# Reading side chains at an antibody interface with LRRC8C

A phenylalanine on one of the target's helices offered its ring to the antibody's heavy chain, in a site that mixed greasy patches with acidic side chains. The target was leucine-rich repeat-containing protein 8C (LRRC8C), and the binder was an antibody Fv.

Target sequence: MAFSHNKIEVLPSHLFLCNKIRYLDLSYNDIRFIPPEIGVLQSLQYFSITCNKVESLPDELYFCKKLKTLKIGKNSLSVLSPKIGNLLFLSYLDVKGNHFEILPPELGDCRALKRAGLVVEDALFETLPSDVREQMKAE

Starting design: VH: QVQLVQSGAEVKKPGSSVKVSCKASGYILALTANHWVRQAPGQGLEWIGYILAALGVIEYNQKFKDKATITADESTNTAYMELSSLRSEDTAVYYCARLAYYSEYWGQGTLVTVSS VL: DIQMTQSPSTLSASVGDRVTITCSASSSIYSVHWYQQKPGKAPKLLIYTTKRLQSGVPARFSGSGSGTEFTLTISSLQPDDFATYYCHQNNYLPYTFGQGTKVEVK

Predicted starting complex, target first:
């Protein structure tokens, strides 16, 4: 499902009854809040909220364990939950253009995530522990 | 309009059990985590656990794993918490809650009193 | 388990005072949430994700901190602010609350 480049502020609740959704693109909208119901989308492999106004992500997002691509860039996020480490298939993560000061070391638990798949400011990447950085750079 | 309405106060004898209900309106309870929190008289808040019924996920604070059983009935949009082998130290107000930050709602609380 | 320790346990203050409550985590965490509770009432979320004001919460409330040290500040105490305040973490299981800080009339 794709709703990109609209003026959506609030996600319709009926969306979360469609638990077979594998692809959800909400990029370039005016969304401030992702409902915790997102966690029931157990087939979700691609989720983008690029260029919205999101300040905080619900912990339930990290029940979407089939996620391969997560695009959360260009929002107002300041904290990335350590539960991100539960996403064992995550191979592409865009966190660039937010207000993060650090990244959680639990990104090292995302074994499919390598440096090429991590879109982040260089200075923010350097806040990760050296063993996590080395793991991501290894082929 | 989101609301969580809990069952009424209970007075129980030691060794018995009690089942507290939490009926949600204004949203589908099974699609999000429903949390339970207790507060003993004059004490602070303690997290007991949550259920996300649509996923079959139940998490317990280890302290309460042998005391509390959390369930949900999707057809009635109601969560339950059963407390077993009641003791006087189980006397507390028990809250159910949807702890979703900007979309957060609490039940009114259920006082469970355990006395001989 | 992450222990959350609040300071002070009780605070006597007057209307107009600046009130600061601290919350110390036993190990590093990424965010805390702050709750207000009045007698006989359920807790009310004031601040989520360390510094974000919940809808309808007055601007005199603010939060800050990182790592193991977090603060809730009330810039000018009002009569409605006499209550007990709790910090809460949900970064790691089991989720935990601070023991509470009672703000009472001086």

All structures and binding outcomes here were computed, not measured. Residues are numbered sequentially along each chain, without an antibody numbering scheme. Each candidate was built on the running best and compared with it.

## Heavy-chain Arg98 to Leu

Computationally, the binder carrying heavy-chain Arg98 to Leu bound far less favorably than the starting design. This CDR-H3 arginine had formed a salt bridge with target Glu37, which uncharged leucine cannot do. No reliable pose emerged, so the lost charge pair was a likely but inferred cause.

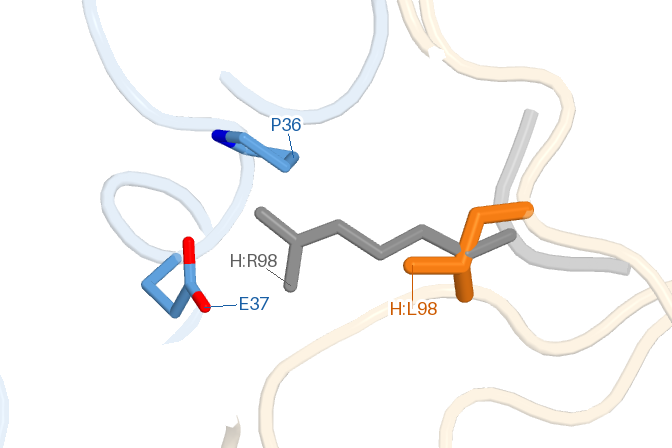
Heavy-chain Arg98 (gray) to Leu (orange), laid onto the earlier pose, with target Pro36 and Glu37 (blue). These views use one predicted model apiece and draw its polar contacts as dashes; the text follows the consensus of the predictions, so the two can differ.

## Light-chain Tyr30 to Phe

Binding was evaluated for light-chain Tyr30 to Phe, which was predicted to hurt it badly. The CDR-L1 tyrosine had rested against target Pro82, Ile102 and Pro104, whereas the variant could not be placed with confidence. Phenylalanine keeps the ring and lacks only the hydroxyl, so those packing contacts did not explain the drop.

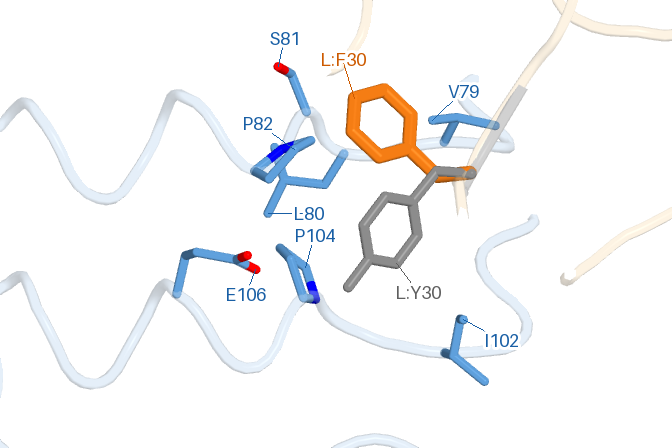
Light-chain Tyr30 to Phe, laid onto the earlier pose, near target Pro82, Ile102 and Pro104.

## Heavy-chain Tyr50 to Arg, light-chain Thr49 to Gly and Tyr95 to Leu

Put simply, heavy-chain Tyr50 to Arg with light-chain Thr49 to Gly and Tyr95 to Leu made the modelled binder stick much less tightly, with no dependable pose. Heavy-chain Tyr50 had packed against target Phe63. Light-chain Thr49 had hydrogen-bonded to target Ser56 and touched Val79, while light-chain Tyr95 only grazed the target. Placing a charge beside a greasy ring or deleting a bonding side chain could each be costly, but the effects could not be separated.

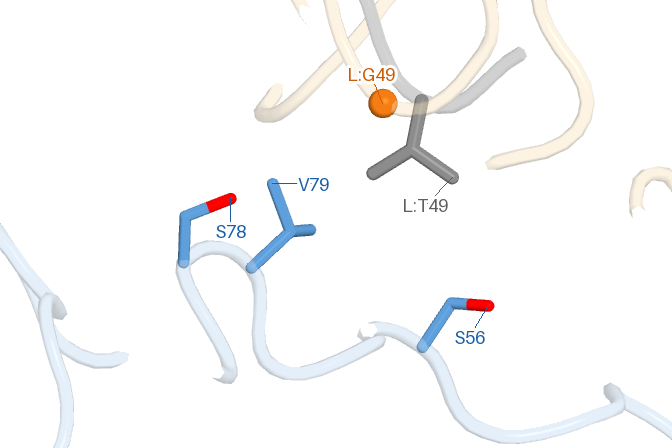
Light-chain Thr49 to Gly, with target Ser56, Ser78 and Val79.

## Light-chain Asn91 to Gln

Light-chain Asn91 to Gln was equivalent to the running best in predicted binding. The CDR-L3 asparagine had skimmed target Pro82 and Lys83. The longer glutamine settled against Pro82, apparently too small a gain to matter, and was not kept.

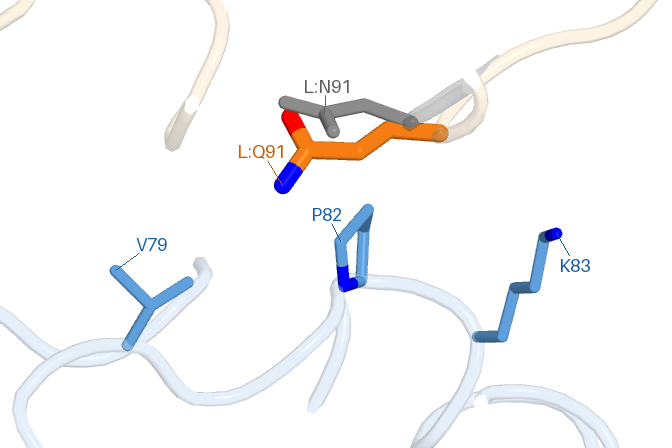
Light-chain Asn91 to Gln, with target Val79, Pro82 and Lys83.

## Heavy-chain Arg98 to His

In the calculations, heavy-chain Arg98 to His compared very unfavorably with the running best. Histidine, shorter and usually neutral, lost the salt bridge to target Glu37 and only brushed Pro36. Heavy-chain Tyr101 gained contacts with target Ser56, Leu57 and Pro58, while heavy-chain Thr32 and light-chain Ser31 lost packing. Together with the leucine result, this suggested that the position needed a long, positively charged side chain.

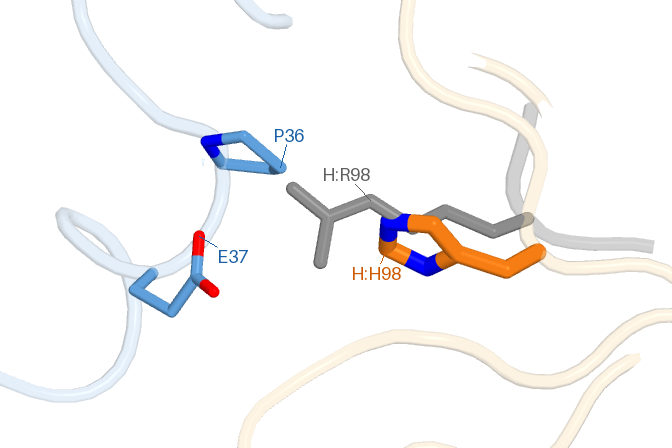
Heavy-chain Arg98 to His, with target Pro36 and Glu37.

## Heavy-chain Tyr27 to Arg and Ile28 to Tyr, light-chain Tyr48 to Thr

Heavy-chain Tyr27 to Arg and Ile28 to Tyr, evaluated with light-chain Tyr48 to Thr, greatly hurt predicted binding and left the pose uncertain. Heavy-chain Tyr27 had made no lasting target contact, and its neighbor Ile28 had only grazed target Leu17. Light-chain Tyr48, a framework residue, had lain against target Ser56. Threonine may have been too short to replace it, but either CDR-H1 substitution could also have disturbed that loop.

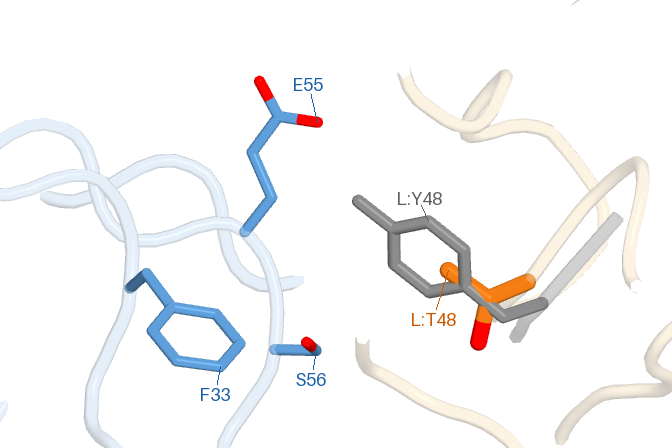
Light-chain Tyr48 to Thr, with target Phe33, Glu55 and Ser56.

## Heavy-chain Leu31 to Trp

Heavy-chain Leu31 to Trp was expected to make the binder hold on far less tightly. The CDR-H1 leucine had nestled against target Glu37 and Val40. The variant gave no trustworthy pose, perhaps because tryptophan's rigid double ring was too large for that space.

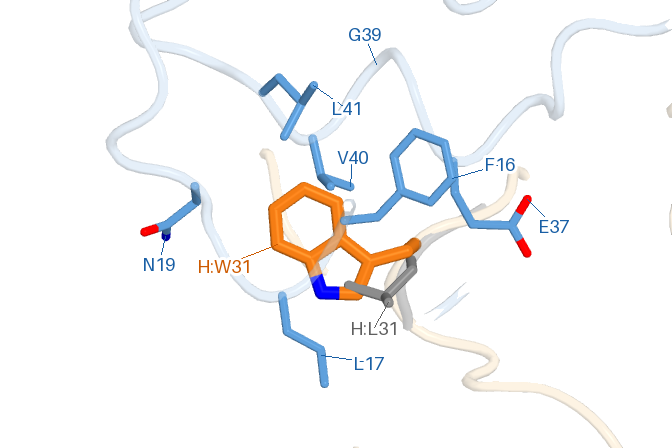
Heavy-chain Leu31 to Trp, laid onto the earlier pose, near target Glu37, Gly39 and Val40.

## Heavy-chain Tyr102 to Ile

Against the running best, heavy-chain Tyr102 to Ile was predicted to bind more strongly. The CDR-H3 tyrosine had packed against target Phe33 and hydrogen-bonded to the backbone of Ile34. Isoleucine kept only the packing, suggesting that a compact nonpolar group suited Phe33 and that the bond was dispensable.

Heavy-chain Ser103 also reached target Phe33, and light-chain Tyr30 left target Ile102 for Val79 and a hydrogen bond to Ser81. Heavy-chain Thr32 and Val57 lost packing. This candidate became the running best.

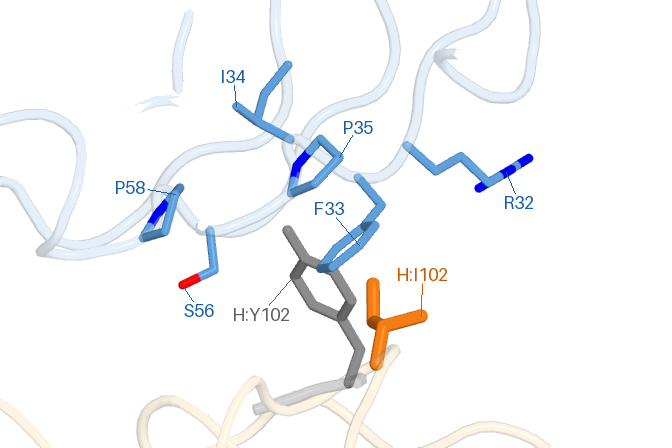
Heavy-chain Tyr102 to Ile, near target Phe33, Ile34 and Pro35.

## Heavy-chain Ser103 to His

Computationally, the binder carrying heavy-chain Ser103 to His bound comparably to the running best. Serine had touched target Phe33, while histidine lay against Pro35 and Pro36. Contacts elsewhere were both gained and lost, and the exchanges seemed to cancel out. Serine stayed.

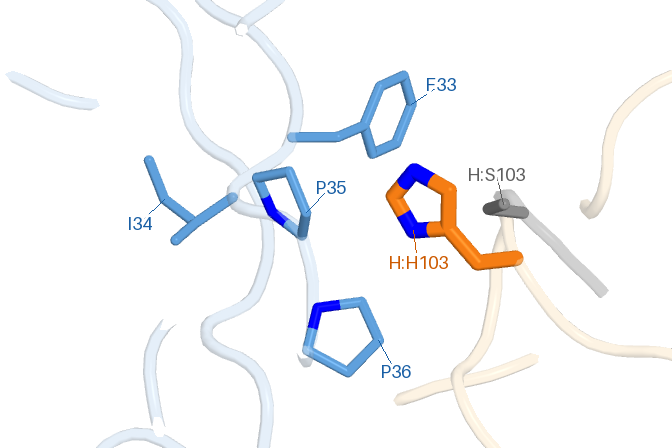
Heavy-chain Ser103 to His, with target Phe33, Pro35 and Pro36.

## Light-chain Tyr95 to Ser

Light-chain Tyr95 to Ser neither helped nor hurt computed binding. The CDR-L3 tyrosine had only brushed target Lys83, and serine made no steady contact, so the ring probably contributed little here. The substitution was not kept. Light-chain Tyr30 lost its bond to target Ser81, as in the previous candidate, implying that this bond also mattered little.

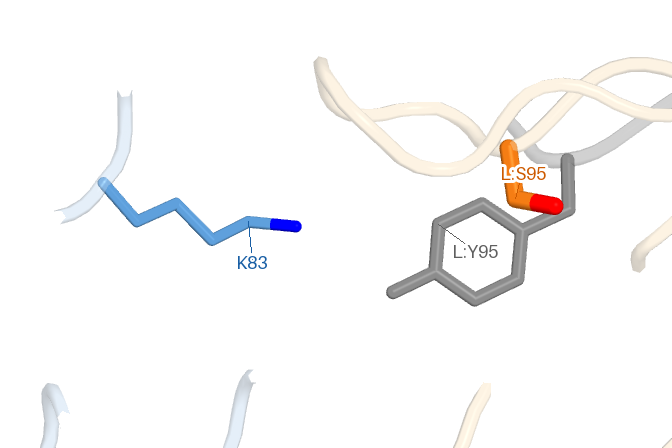
Light-chain Tyr95 to Ser, with target Lys83.

## Heavy-chain Ala33 to Ile

Put simply, heavy-chain Ala33 to Ile made the modelled binder stick more tightly. The CDR-H1 alanine had scarcely reached target Glu60. Isoleucine packed against Glu60 and Phe63, and its backbone hydrogen-bonded to Glu60. The added hydrocarbon plausibly filled a gap, since even glutamate has a nonpolar stem to pack against. This candidate became the running best.

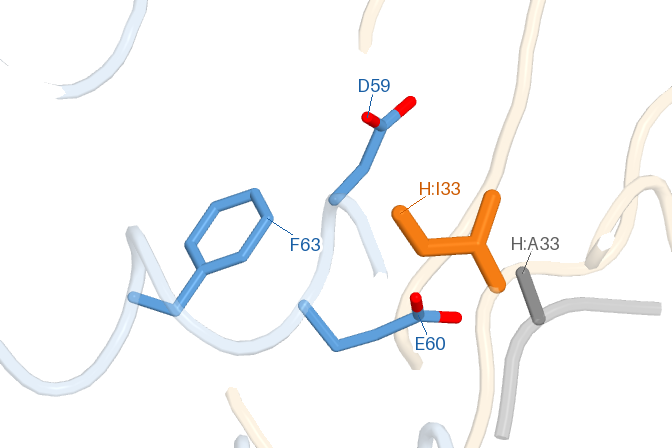
Heavy-chain Ala33 to Ile, with target Asp59, Glu60 and Phe63.

## Heavy-chain Ile33 to Leu, Leu52 to Phe and Ile102 to Pro

Heavy-chain Ile33 to Leu, Leu52 to Phe and Ile102 to Pro together gave stronger predicted binding than the running best. Heavy-chain Leu33 preserved isoleucine's packing and backbone bond. In CDR-H2, Leu52 had packed only against target Phe63, whereas the broader phenylalanine also covered Gly39, Val40 and Glu60. Heavy-chain Pro102 stayed against target Phe33, and the neighboring Tyr101 gained a backbone hydrogen bond to target Ser56.

Wider coverage and a proline-stiffened loop were both plausible causes, but no substitution was tested alone. All three were carried forward.

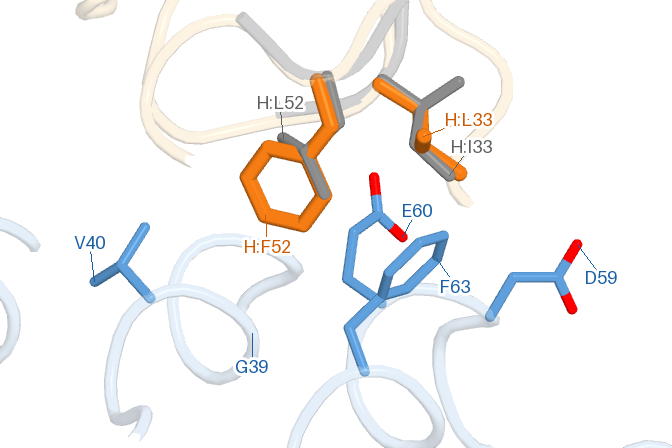
Heavy-chain Ile33 to Leu and Leu52 to Phe, with target Gly39, Val40, Glu60 and Phe63.

## Light-chain Asn90 to His

In the prediction, light-chain Asn90 to His bound about as well as the running best. Both residues hydrogen-bonded to target Asp59 and, through their backbones, to Lys83. Either polar side chain evidently served at this CDR-L3 position, and asparagine remained.

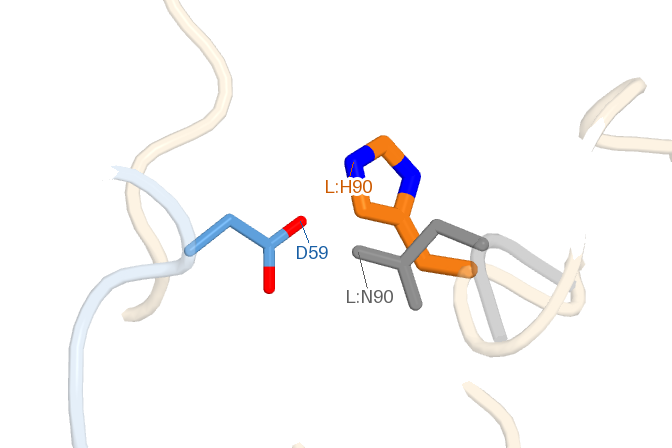
Light-chain Asn90 to His, with target Asp59.

## Heavy-chain Leu33 to Tyr, Ala100 to Gly and Pro102 to Tyr

Binding was evaluated for heavy-chain Leu33 to Tyr, Ala100 to Gly and Pro102 to Tyr, which together hurt it severely in the model. Heavy-chain Tyr33 still touched target Glu60 and Phe63 but lost the backbone bond. Glycine gave up alanine's contact with target Pro36. Heavy-chain Tyr102 still met target Phe33, but the bond from heavy-chain Tyr101 to target Ser56 disappeared. Crowding and a looser CDR-H3 may both have contributed, and the candidate was set aside.

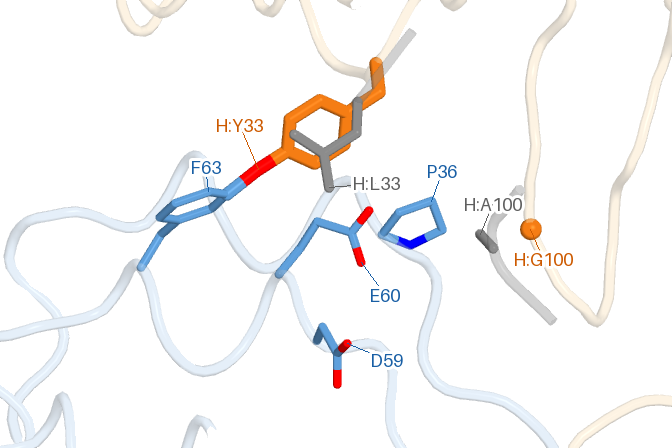
Heavy-chain Leu33 to Tyr and Ala100 to Gly, with target Pro36, Glu60 and Phe63.

## What the predictions favored

The best design overall carried heavy-chain Ala33 to Leu, Leu52 to Phe and Tyr102 to Pro. It had a confidently modelled interface and was predicted to bind far better than the start.

Final design: VH: QVQLVQSGAEVKKPGSSVKVSCKASGYILALTLNHWVRQAPGQGLEWIGYIFAALGVIEYNQKFKDKATITADESTNTAYMELSSLRSEDTAVYYCARLAYPSEYWGQGTLVTVSS VL: DIQMTQSPSTLSASVGDRVTITCSASSSIYSVHWYQQKPGKAPKLLIYTTKRLQSGVPARFSGSGSGTEFTLTISSLQPDDFATYYCHQNNYLPYTFGQGTKVEVK

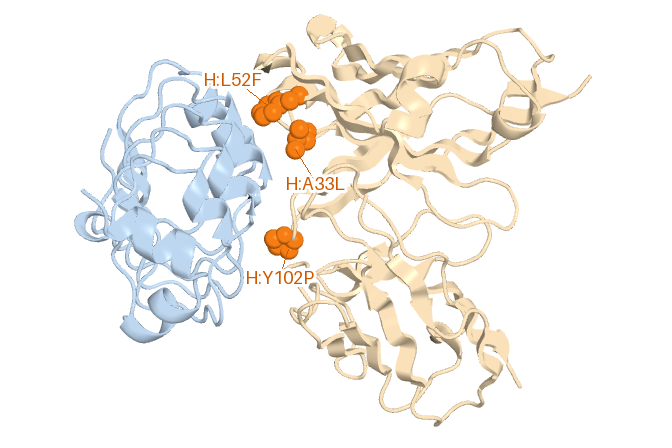
The final complex, with the target pale blue, the binder pale orange and side chains that differ from the start as orange spheres.

The predictions favored nonpolar coverage around target Phe63 and Glu60: isoleucine or leucine at heavy-chain 33, with heavy-chain Tyr50, Phe52, Leu55 and Val57 alongside. Target Phe33 suited a compact partner at heavy-chain 102, and target Glu37 called for arginine at heavy-chain 98. Support for heavy-chain Phe52 and Pro102 came only from a combined change.

On the light chain, the models favored tyrosine at 30 against the target's prolines and accepted either hydrogen-bonding residue tried at 90 opposite target Asp59. Heavy-chain 103 and light-chain 91 and 95 each tolerated a change without gain. The substitutions to avoid were those that removed the charge of heavy-chain Arg98, stripped the hydroxyl from light-chain Tyr30 or put tryptophan's bulk at heavy-chain 31.